User: The target is RNA polymerase sigma-70 factor from Prolixibacteraceae, possibly just one domain of it.

Target sequence: MTIEEKILLNEIKKKNKEVFELLFDQYYPVLVKFAEGYLHDLDACEDLVQTFFISFWTGSQNMNITTSIKSYFFKSVKNLCLNQIRDLKVRDKHEIQYVESLINIEPDEKLIDPDILSFINEAVESLPIQMSEIFRQKYFQGKQVKEIASNMGISDGTVKTQLFRARAILRDKLFDLTNINFIL

Starting binder: SRWEYVRRIKKRLARYLRDRFRRNPEAKNTRRGFALYALLQFLRILYVSPDDDEIARQLAEVMN

In silico complex, binder last:
């Protein structure tokens, strides 16, 4: 957190309305657009973000923000959106709506950019080291099973078994695509 | 089961993305579209066609 941000937070703790209004004006439109990626209803998104800012204002004296203000705002709003999505009856719609919003984001929303490639790479890197290497050679480098087996000194059967297990683990890790981190 | 439900959701998402890129192949030429195209291929090898060499090739093109 920068010295400038620490000063801004201290002014909020002192109930400085001018600083609060500056933060609200700066972040409200982008946070509403961000929330729309999780929720379908614009009115619900506006209510959610307004409620967040009320909580930020009223709870600021007990607040311990160790990251940036921007990161804190987006993480807080994301968590509020995910709490509303927990109704299993509408879950698949929210994931589809979220991806649709990524395709259709307007150019003036430059503060938010989802890091899908890092999400994919981190999932594969989290596999056991041999399994991760086999998966990367097959699917990221385009190598065939026989070439991978030769390169790693293992049987074709072992390569196939490790690929099968890797895909099973990755399916578990992709349970909730709304956890894709954003570039802030 | 919960896992079958999740699998159906991911297959629907893959179909949606596939249909979007079929209607507009140039959509992958933006930074975000390129990343979504990578996501499409990744979902396809996990949930749809794990043994399809063409899908594996398409994923390798975007991840290299």
């Amino acid at each position: 957190m920068t010295i400038e941000e620490k000063i801004l937070l201290n002014e909020i703790k002192k109930k400085n309305k001018e600083v609060f209004e500056l933060l609200f004006d700066q972040y409200y439109p982008v946070l509403v657009k961000f929330a729309e990626g999780y929720l379908h209803d614009l009115d619900a998104c506006e209510d959610l973000v307004q409620t967040f800012f009320i909580s930020f204002w009223t709870g600021s004296q007990n607040m311990n923000i160790t990251t940036s203000i921007k990161s804190y705002f987006f993480k807080s709003v994301k968590n509020l959106c995910l709490n509303q999505i927990r109704d299993l009856k509408v879950r698949d719609k929210h994931e589809i709506q979220y991806v649709e919003s990524l395709i259709n984001i307007e150019p003036d929303e430059k503060l938010i950019d989802p890091d899908i490639l890092s999400f994919i790479n981190e999932a594969v890197e989290s596999l056991p080291i041999q399994m991760s290497e086999i998966f990367r050679q097959k699917y990221f480098q385009g190598k065939q099973v026989k070439e991978i087996a030769s390169n790693m000194g293992i049987s074709d059967g072992t390569v196939k078994t490790q690929l099968f297990r890797a895909r099973a683990i990755l399916r578990d890790k992709l349970f909730d695509l709304t956890n894709i981190n954003f570039i802030l | 089961s919960r896992w079958e439900y999740v699998r159906r959701i991911k297959k629907r998402l893959a179909r949606y993305l596939r249909d979007r890129f079929r209607r507009n192949p140039e959509a992958k030429n933006t930074r975000r579209g390129f990343a979504l195209y990578a996501l499409l291929q990744f979902l396809r090898i996990l949930y749809v066609s794990p043994d399809d060499d063409e899908i594996a090739r398409q994923l390798a093109e975007v991840m290299n």

Expert: All structures and binding effects discussed here are computed predictions, not measurements.

User: Is Lys10 to Gln predicted to be good or bad for binding?

Expert: Very bad. Lys10, in the binder's first helix, forms a salt bridge with the target's Glu95 and hydrogen-bonds to the backbone at Leu174 and Phe175. Gln holds no lasting contact, and the binder shifts. Lysine's charge and reach probably anchor this helix. The starting design remains the current lead.

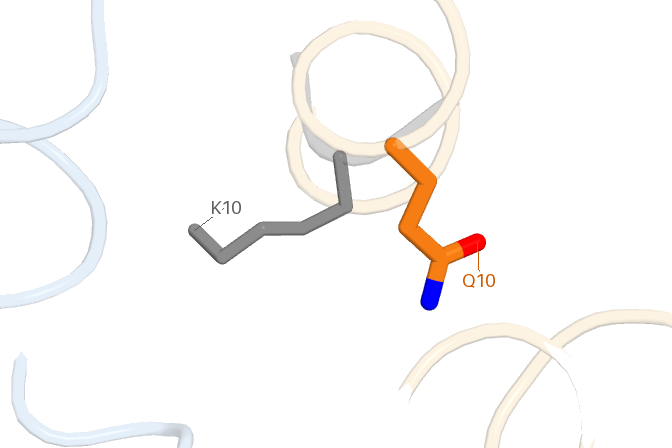
Lys10 to Gln, with no target residue near enough to draw; close-ups show old side chains gray, new ones orange and target residues blue. Throughout, dashed lines are the polar contacts of just the one model drawn; the description keeps to bonds found in a majority of the models.

User: Hypothetically, would Leu46 to Gln make binding worse or better?

Expert: Much worse, by prediction. Leu46, in helix 3, nestles against the target's Arg167, Leu170 and Leu174. The mutant has no reliable docked position, plausibly because a polar amide suits this greasy patch poorly.

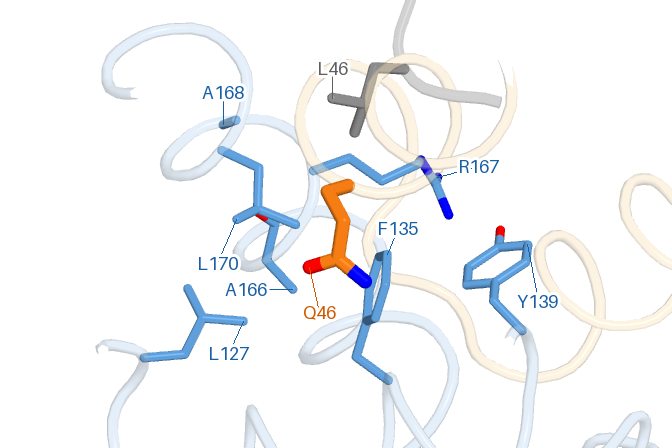
Leu46 to Gln, with target residues including Phe135, Arg167 and Leu170.

User: With Pro50 to Ile, is predicted binding increased, decreased or unchanged?

Expert: Decreased. Pro50, in the loop after helix 3, rests on the target's Arg167 while its backbone hydrogen-bonds to Tyr139. Ile keeps neither contact, and the binder moves. Proline's rigid ring may hold the loop in the shape these contacts need.

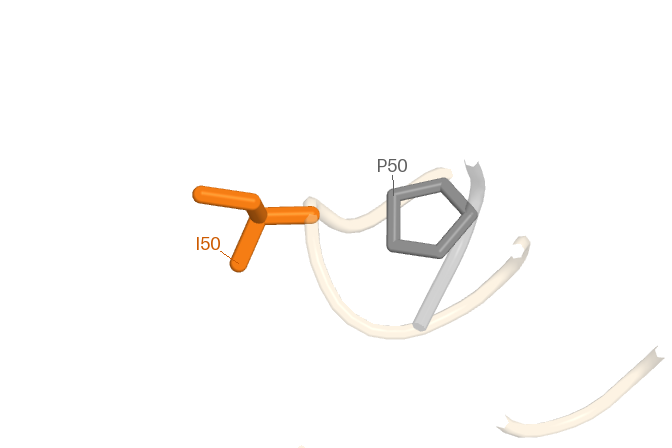
Pro50 to Ile, with no target residue near enough to draw.

User: Would swapping the current lead for a mutant with Ala38 to Leu and Leu59 to Lys improve our hit?

Expert: No, it is a large predicted setback. Ala38, in helix 3, only grazes the target's Leu117 and Ile120, while Leu59, in helix 4, lies against Tyr139 and Phe140. The mutant finds no dependable binding position. Crowding at 38 or a charge beside those rings could be responsible, but the edits cannot be separated.

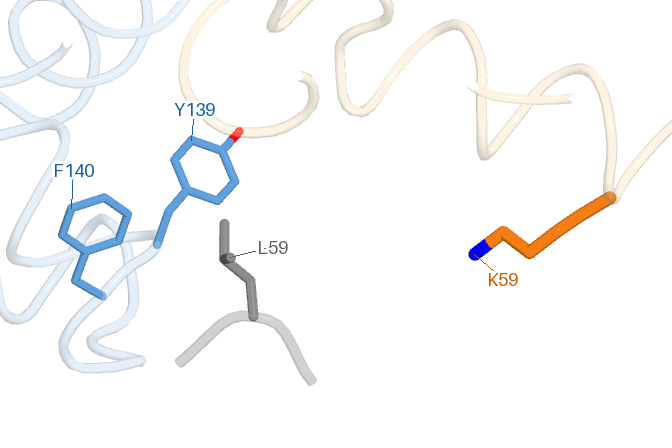
Leu59 to Lys, beside the target's Tyr139 and Phe140.

User: Would Met63 to Glu be expected to mature affinity?

Expert: No, predicted affinity erodes sharply. Met63, in helix 4, fits against the target's Ile120 and Phe140. The mutant docks differently, with Glu forming a salt bridge to the target's Arg165. The original hydrophobic site probably disfavors a charge.

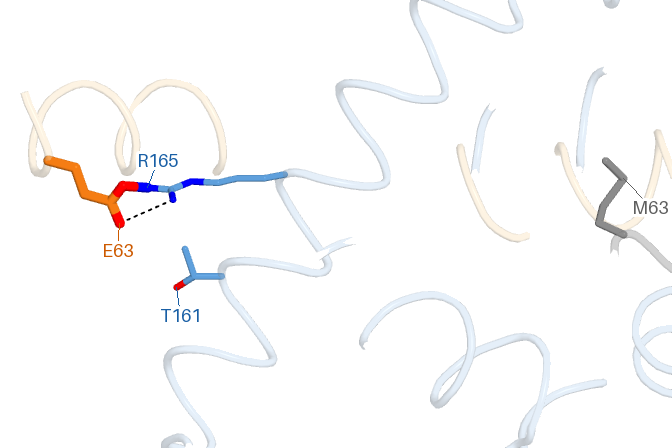
Met63 to Glu, with the target's Thr161 and Arg165.

User: Good or bad for predicted binding: Leu43 to Ile?

Expert: Neither. This helix 3 residue trades a faint touch on the target's Leu174 for one on Leu177, and the binder's Asn64 loses a hydrogen bond. A similar side chain at so marginal a contact seems to matter little. The current lead stays.

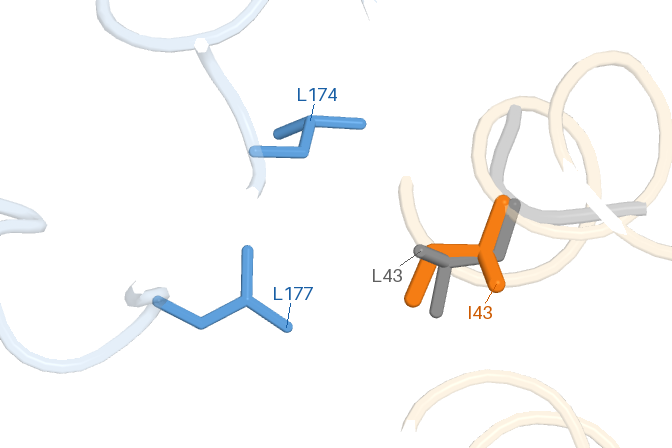
Leu43 to Ile, near the target's Leu174 and Leu177.

User: Would Arg31 to Lys together with Met63 to Tyr make binding worse or better?

Expert: Far worse, the prediction says. Arg31, in helix 3, has a salt bridge to the target's Asp113 that Lys fails to keep. Tyr63 retains the target's Phe140 and hydrogen-bonds to Asn121, but loses Ile120. The binder shifts, also breaking its Lys10 salt bridge. Either edit could be responsible.

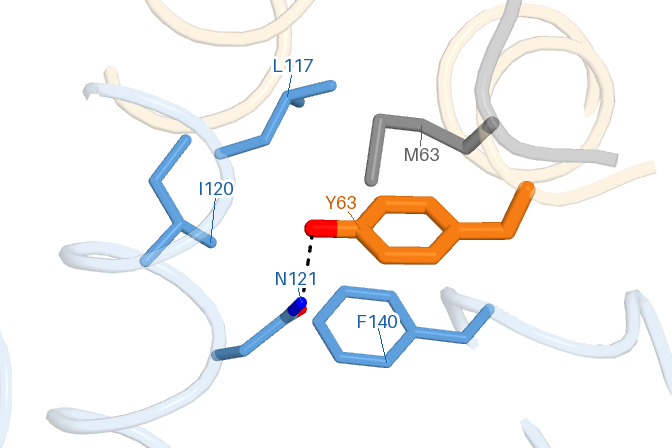
Met63 to Tyr, with the target's Leu117, Ile120, Asn121 and Phe140.

User: How would you classify the predicted effect of Met63 to Leu on binding?

Expert: Greatly decreased. Leu still touches the target's Phe140 but misses Ile120, as Glu and Tyr do. Hydrophobicity alone appears insufficient: methionine's long, flexible chain may be what reaches both.

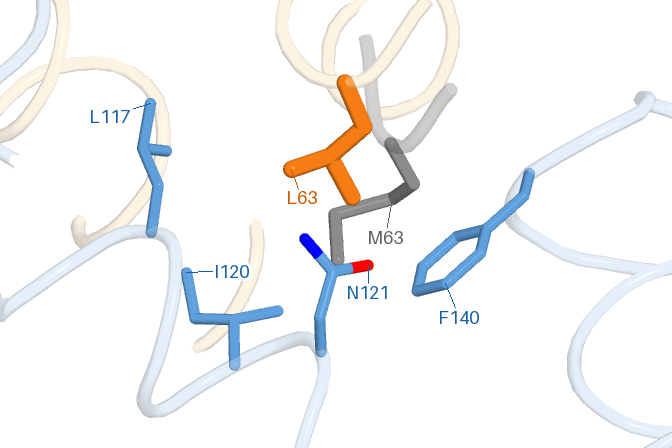
Met63 to Leu, with the target's Leu117, Ile120, Asn121 and Phe140.

User: Would a mutant with Arg32 to Ala and Leu46 to Ile improve on the current lead?

Expert: No, the prediction is a major setback. Arg32, in helix 3, forms a salt bridge with the target's Asp113, hydrogen-bonds to the Leu102 backbone and leans on Ile105. Ala does none of this. Ile46 keeps leucine's partners and adds the target's Phe135, yet the binder shifts and helix 1 loses contacts. Removing arginine looks the likelier cause, though neither edit is isolated.

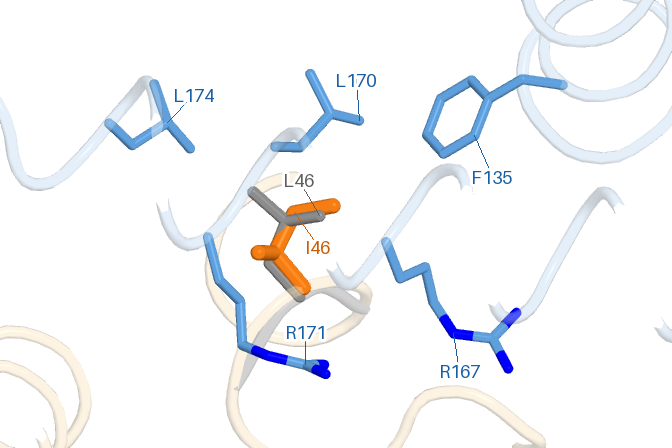
Leu46 to Ile, among the target's Phe135, Arg167, Leu170, Arg171 and Leu174.

User: Would Ala35 to His count as affinity-maturing in the predictions?

Expert: Yes, it matures predicted affinity. Ala35, in helix 3, touches only the target's Ile116. His also reaches Asp115, Leu117 and Ile183, and hydrogen-bonds to the backbone at Ile116 and Leu117. Its ring apparently fills spare room while satisfying exposed backbone groups. The binder's Arg32 also gains a hydrogen bond to the target's Glu106 backbone. This mutant becomes the current lead.

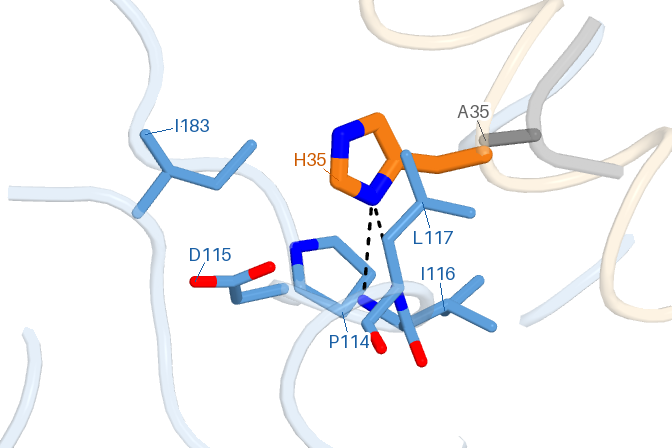
Ala35 to His, with the target's Pro114, Asp115, Ile116, Leu117 and Ile183.

User: Is Leu17 to Asn expected to be good or bad for binding?

Expert: Very bad. In the current lead, Leu17 in helix 1 covers the target's Val99 and Ile103. Asn makes no stable contact, the binder slides, and its Lys10 loses both hydrogen bonds to the target's backbone. This nonpolar stretch likely needs a nonpolar partner.

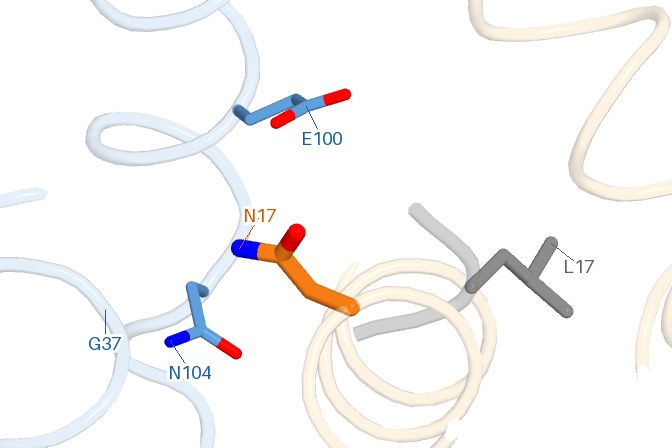
Leu17 to Asn, with the target's Gly37, Glu100 and Asn104.

User: Hypothetically, would Leu39 to Phe plus Phe42 to Gln bind worse or better?

Expert: Much worse, as modelled. Both sit in helix 3, Leu39 against the target's Ile116 and Leu177, and Phe42 among Ile120, Phe135, Leu170 and Leu174. No convincing complex emerges for the mutant. Extra bulk at 39, polarity at 42, or both may disrupt this hydrophobic center.

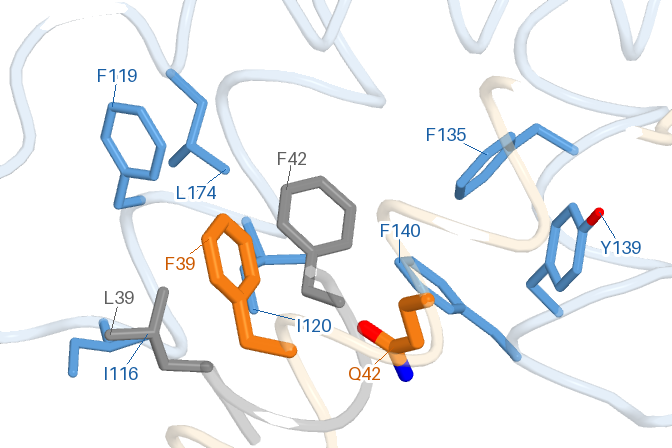
Leu39 to Phe and Phe42 to Gln, with target residues including Ile116, Ile120, Phe135 and Leu174.

User: Classify predicted binding for Lys10 to Met with Leu13 to Met: increased, decreased or unchanged?

Expert: Decreased. Lys10 loses its salt bridge and hydrogen bonds, and position 13, also in helix 1, leaves the target's Ile96 and Val99. The binder relocates, with Met10 brushing the target's Trp57 and Met13 meeting Ile54. This fits the earlier hint that position 10 needs its charge, although the second edit may contribute.

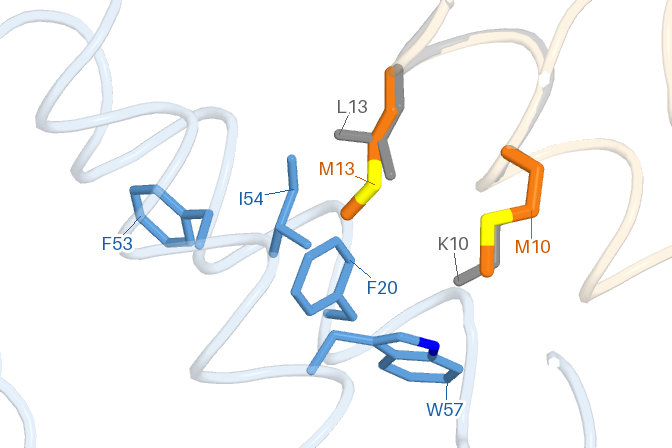
Lys10 to Met and Leu13 to Met, with the target's Phe20, Phe53, Ile54 and Trp57.

User: Would replacing the current lead with the Pro50 to Asp mutant improve our hit?

Expert: No, a severe setback is predicted. The mutant has no trustworthy placement, even though the target's Arg167 might seem a natural partner for Asp. With Ile also faring poorly, proline's control of loop shape probably matters more than charge pairing.

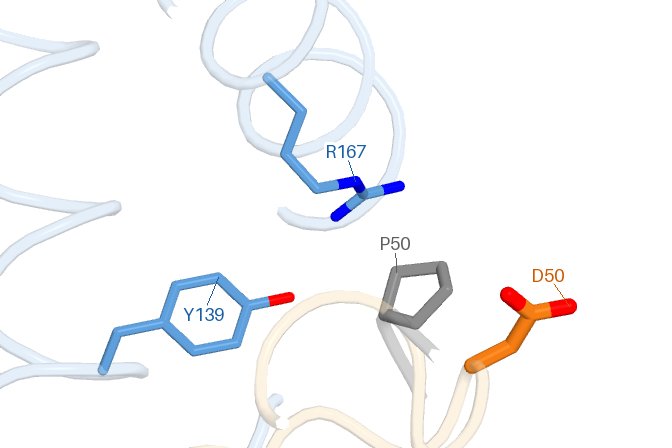
Pro50 to Asp, beside the target's Tyr139 and Arg167.

User: Is Val62 to Ile predicted to mature affinity?

Expert: No, predicted affinity stays about flat. Either side chain, in helix 4, just skims the target's Leu117, so the extra carbon seems to have little to grip. The binder's Ala60 picks up the target's Gln141 without evident benefit. The edit is not kept.

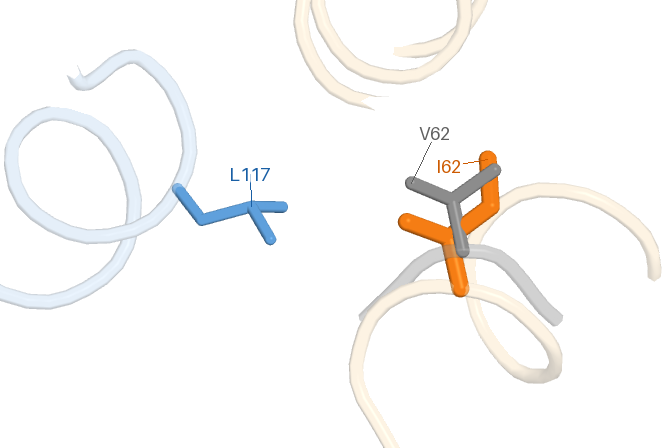
Val62 to Ile, near the target's Leu117.

User: Good or bad in the predictions: Tyr16 to Ser?

Expert: Neither good nor bad. Tyr16, in helix 1, lies over the target's Glu100 and Ile103, whereas Ser hydrogen-bonds to Glu100. The polar contact may offset the lost packing, suggesting the ring is dispensable. The current lead is unchanged.

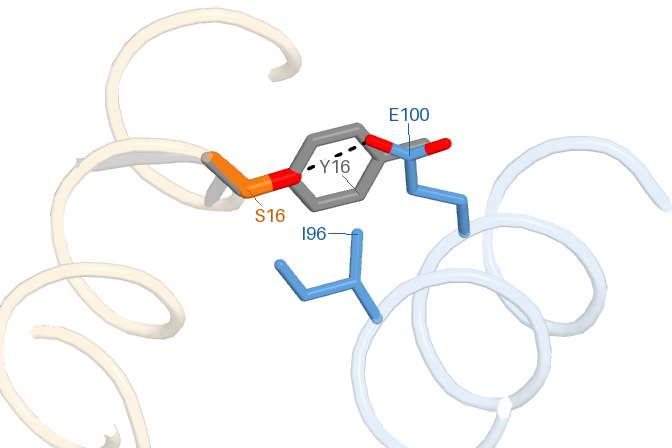
Tyr16 to Ser, with the target's Ile96 and Glu100.

User: Would Tyr16 to Lys combined with Leu59 to Phe make binding worse or better?

Expert: Better, by prediction. Lys16 gives up the target's Ile103 but lies along Ile96 and forms a salt bridge with Glu100. In the current lead, Leu59 touches only the target's Phe140, while Phe also reaches Ile120 and Tyr139. Both charge pairing and fuller hydrophobic packing plausibly help, but neither edit can claim the credit alone. Both are carried forward.

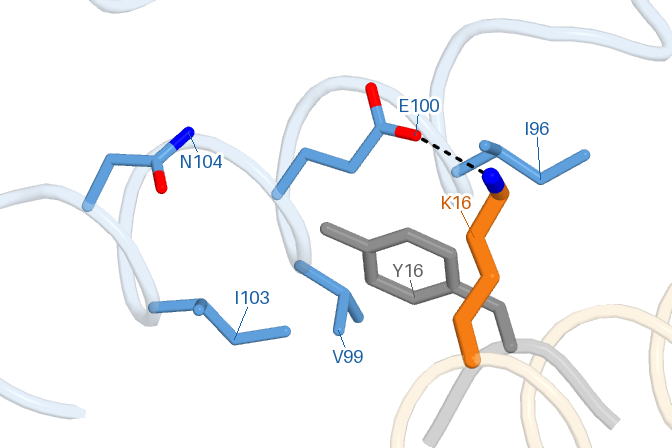
Tyr16 to Lys, with the target's Ile96, Val99, Glu100, Ile103 and Asn104.

User: Which design comes out best overall?

Expert: That mutant, which differs from the start by Tyr16 to Lys, Ala35 to His and Leu59 to Phe. It is predicted to bind better than the starting design, with a confidently modelled interface.

Final binder: SRWEYVRRIKKRLARKLRDRFRRNPEAKNTRRGFHLYALLQFLRILYVSPDDDEIARQFAEVMN

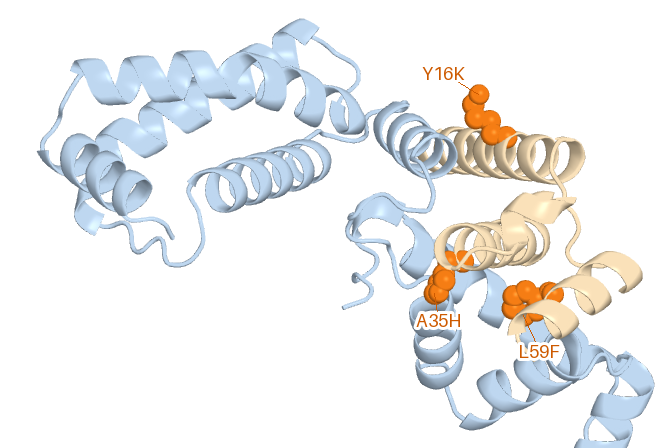
The whole final complex, with the target pale blue, the binder pale orange and the changed side chains as orange spheres.

User: What does this target want from a binder?

Expert: The predictions favor hydrophobic packing framed by well-placed polar anchors. In binder helix 1, they favor Lys10 for the target's Glu95 and nearby backbone, and nonpolar residues at 13 and 17 for the Ile96, Val99 and Ile103 stripe. Position 16 is more tolerant, with Lys complementing the target's Glu100.

In helix 3, they favor Arg32 facing the target's Asp113, His35 bonding to the Ile116 and Leu117 backbone, and hydrophobic residues at 39, 42 and 46 against the surface around Ile116, Leu170 and Leu174. Beyond it, they favor Pro50 in the loop, then Phe59 and Met63 against the target's Ile120 and Phe140. The evidence for 13, 32, 39, 42, 59 and Lys16 comes from paired edits, so it is less certain.

The predictions disfavor neutralizing Lys10, replacing Pro50, putting polar or charged groups on the hydrophobic contacts, and exchanging Met63 even for leucine. Conservative swaps at the lightly touching positions 43 and 62 offer no predicted gain.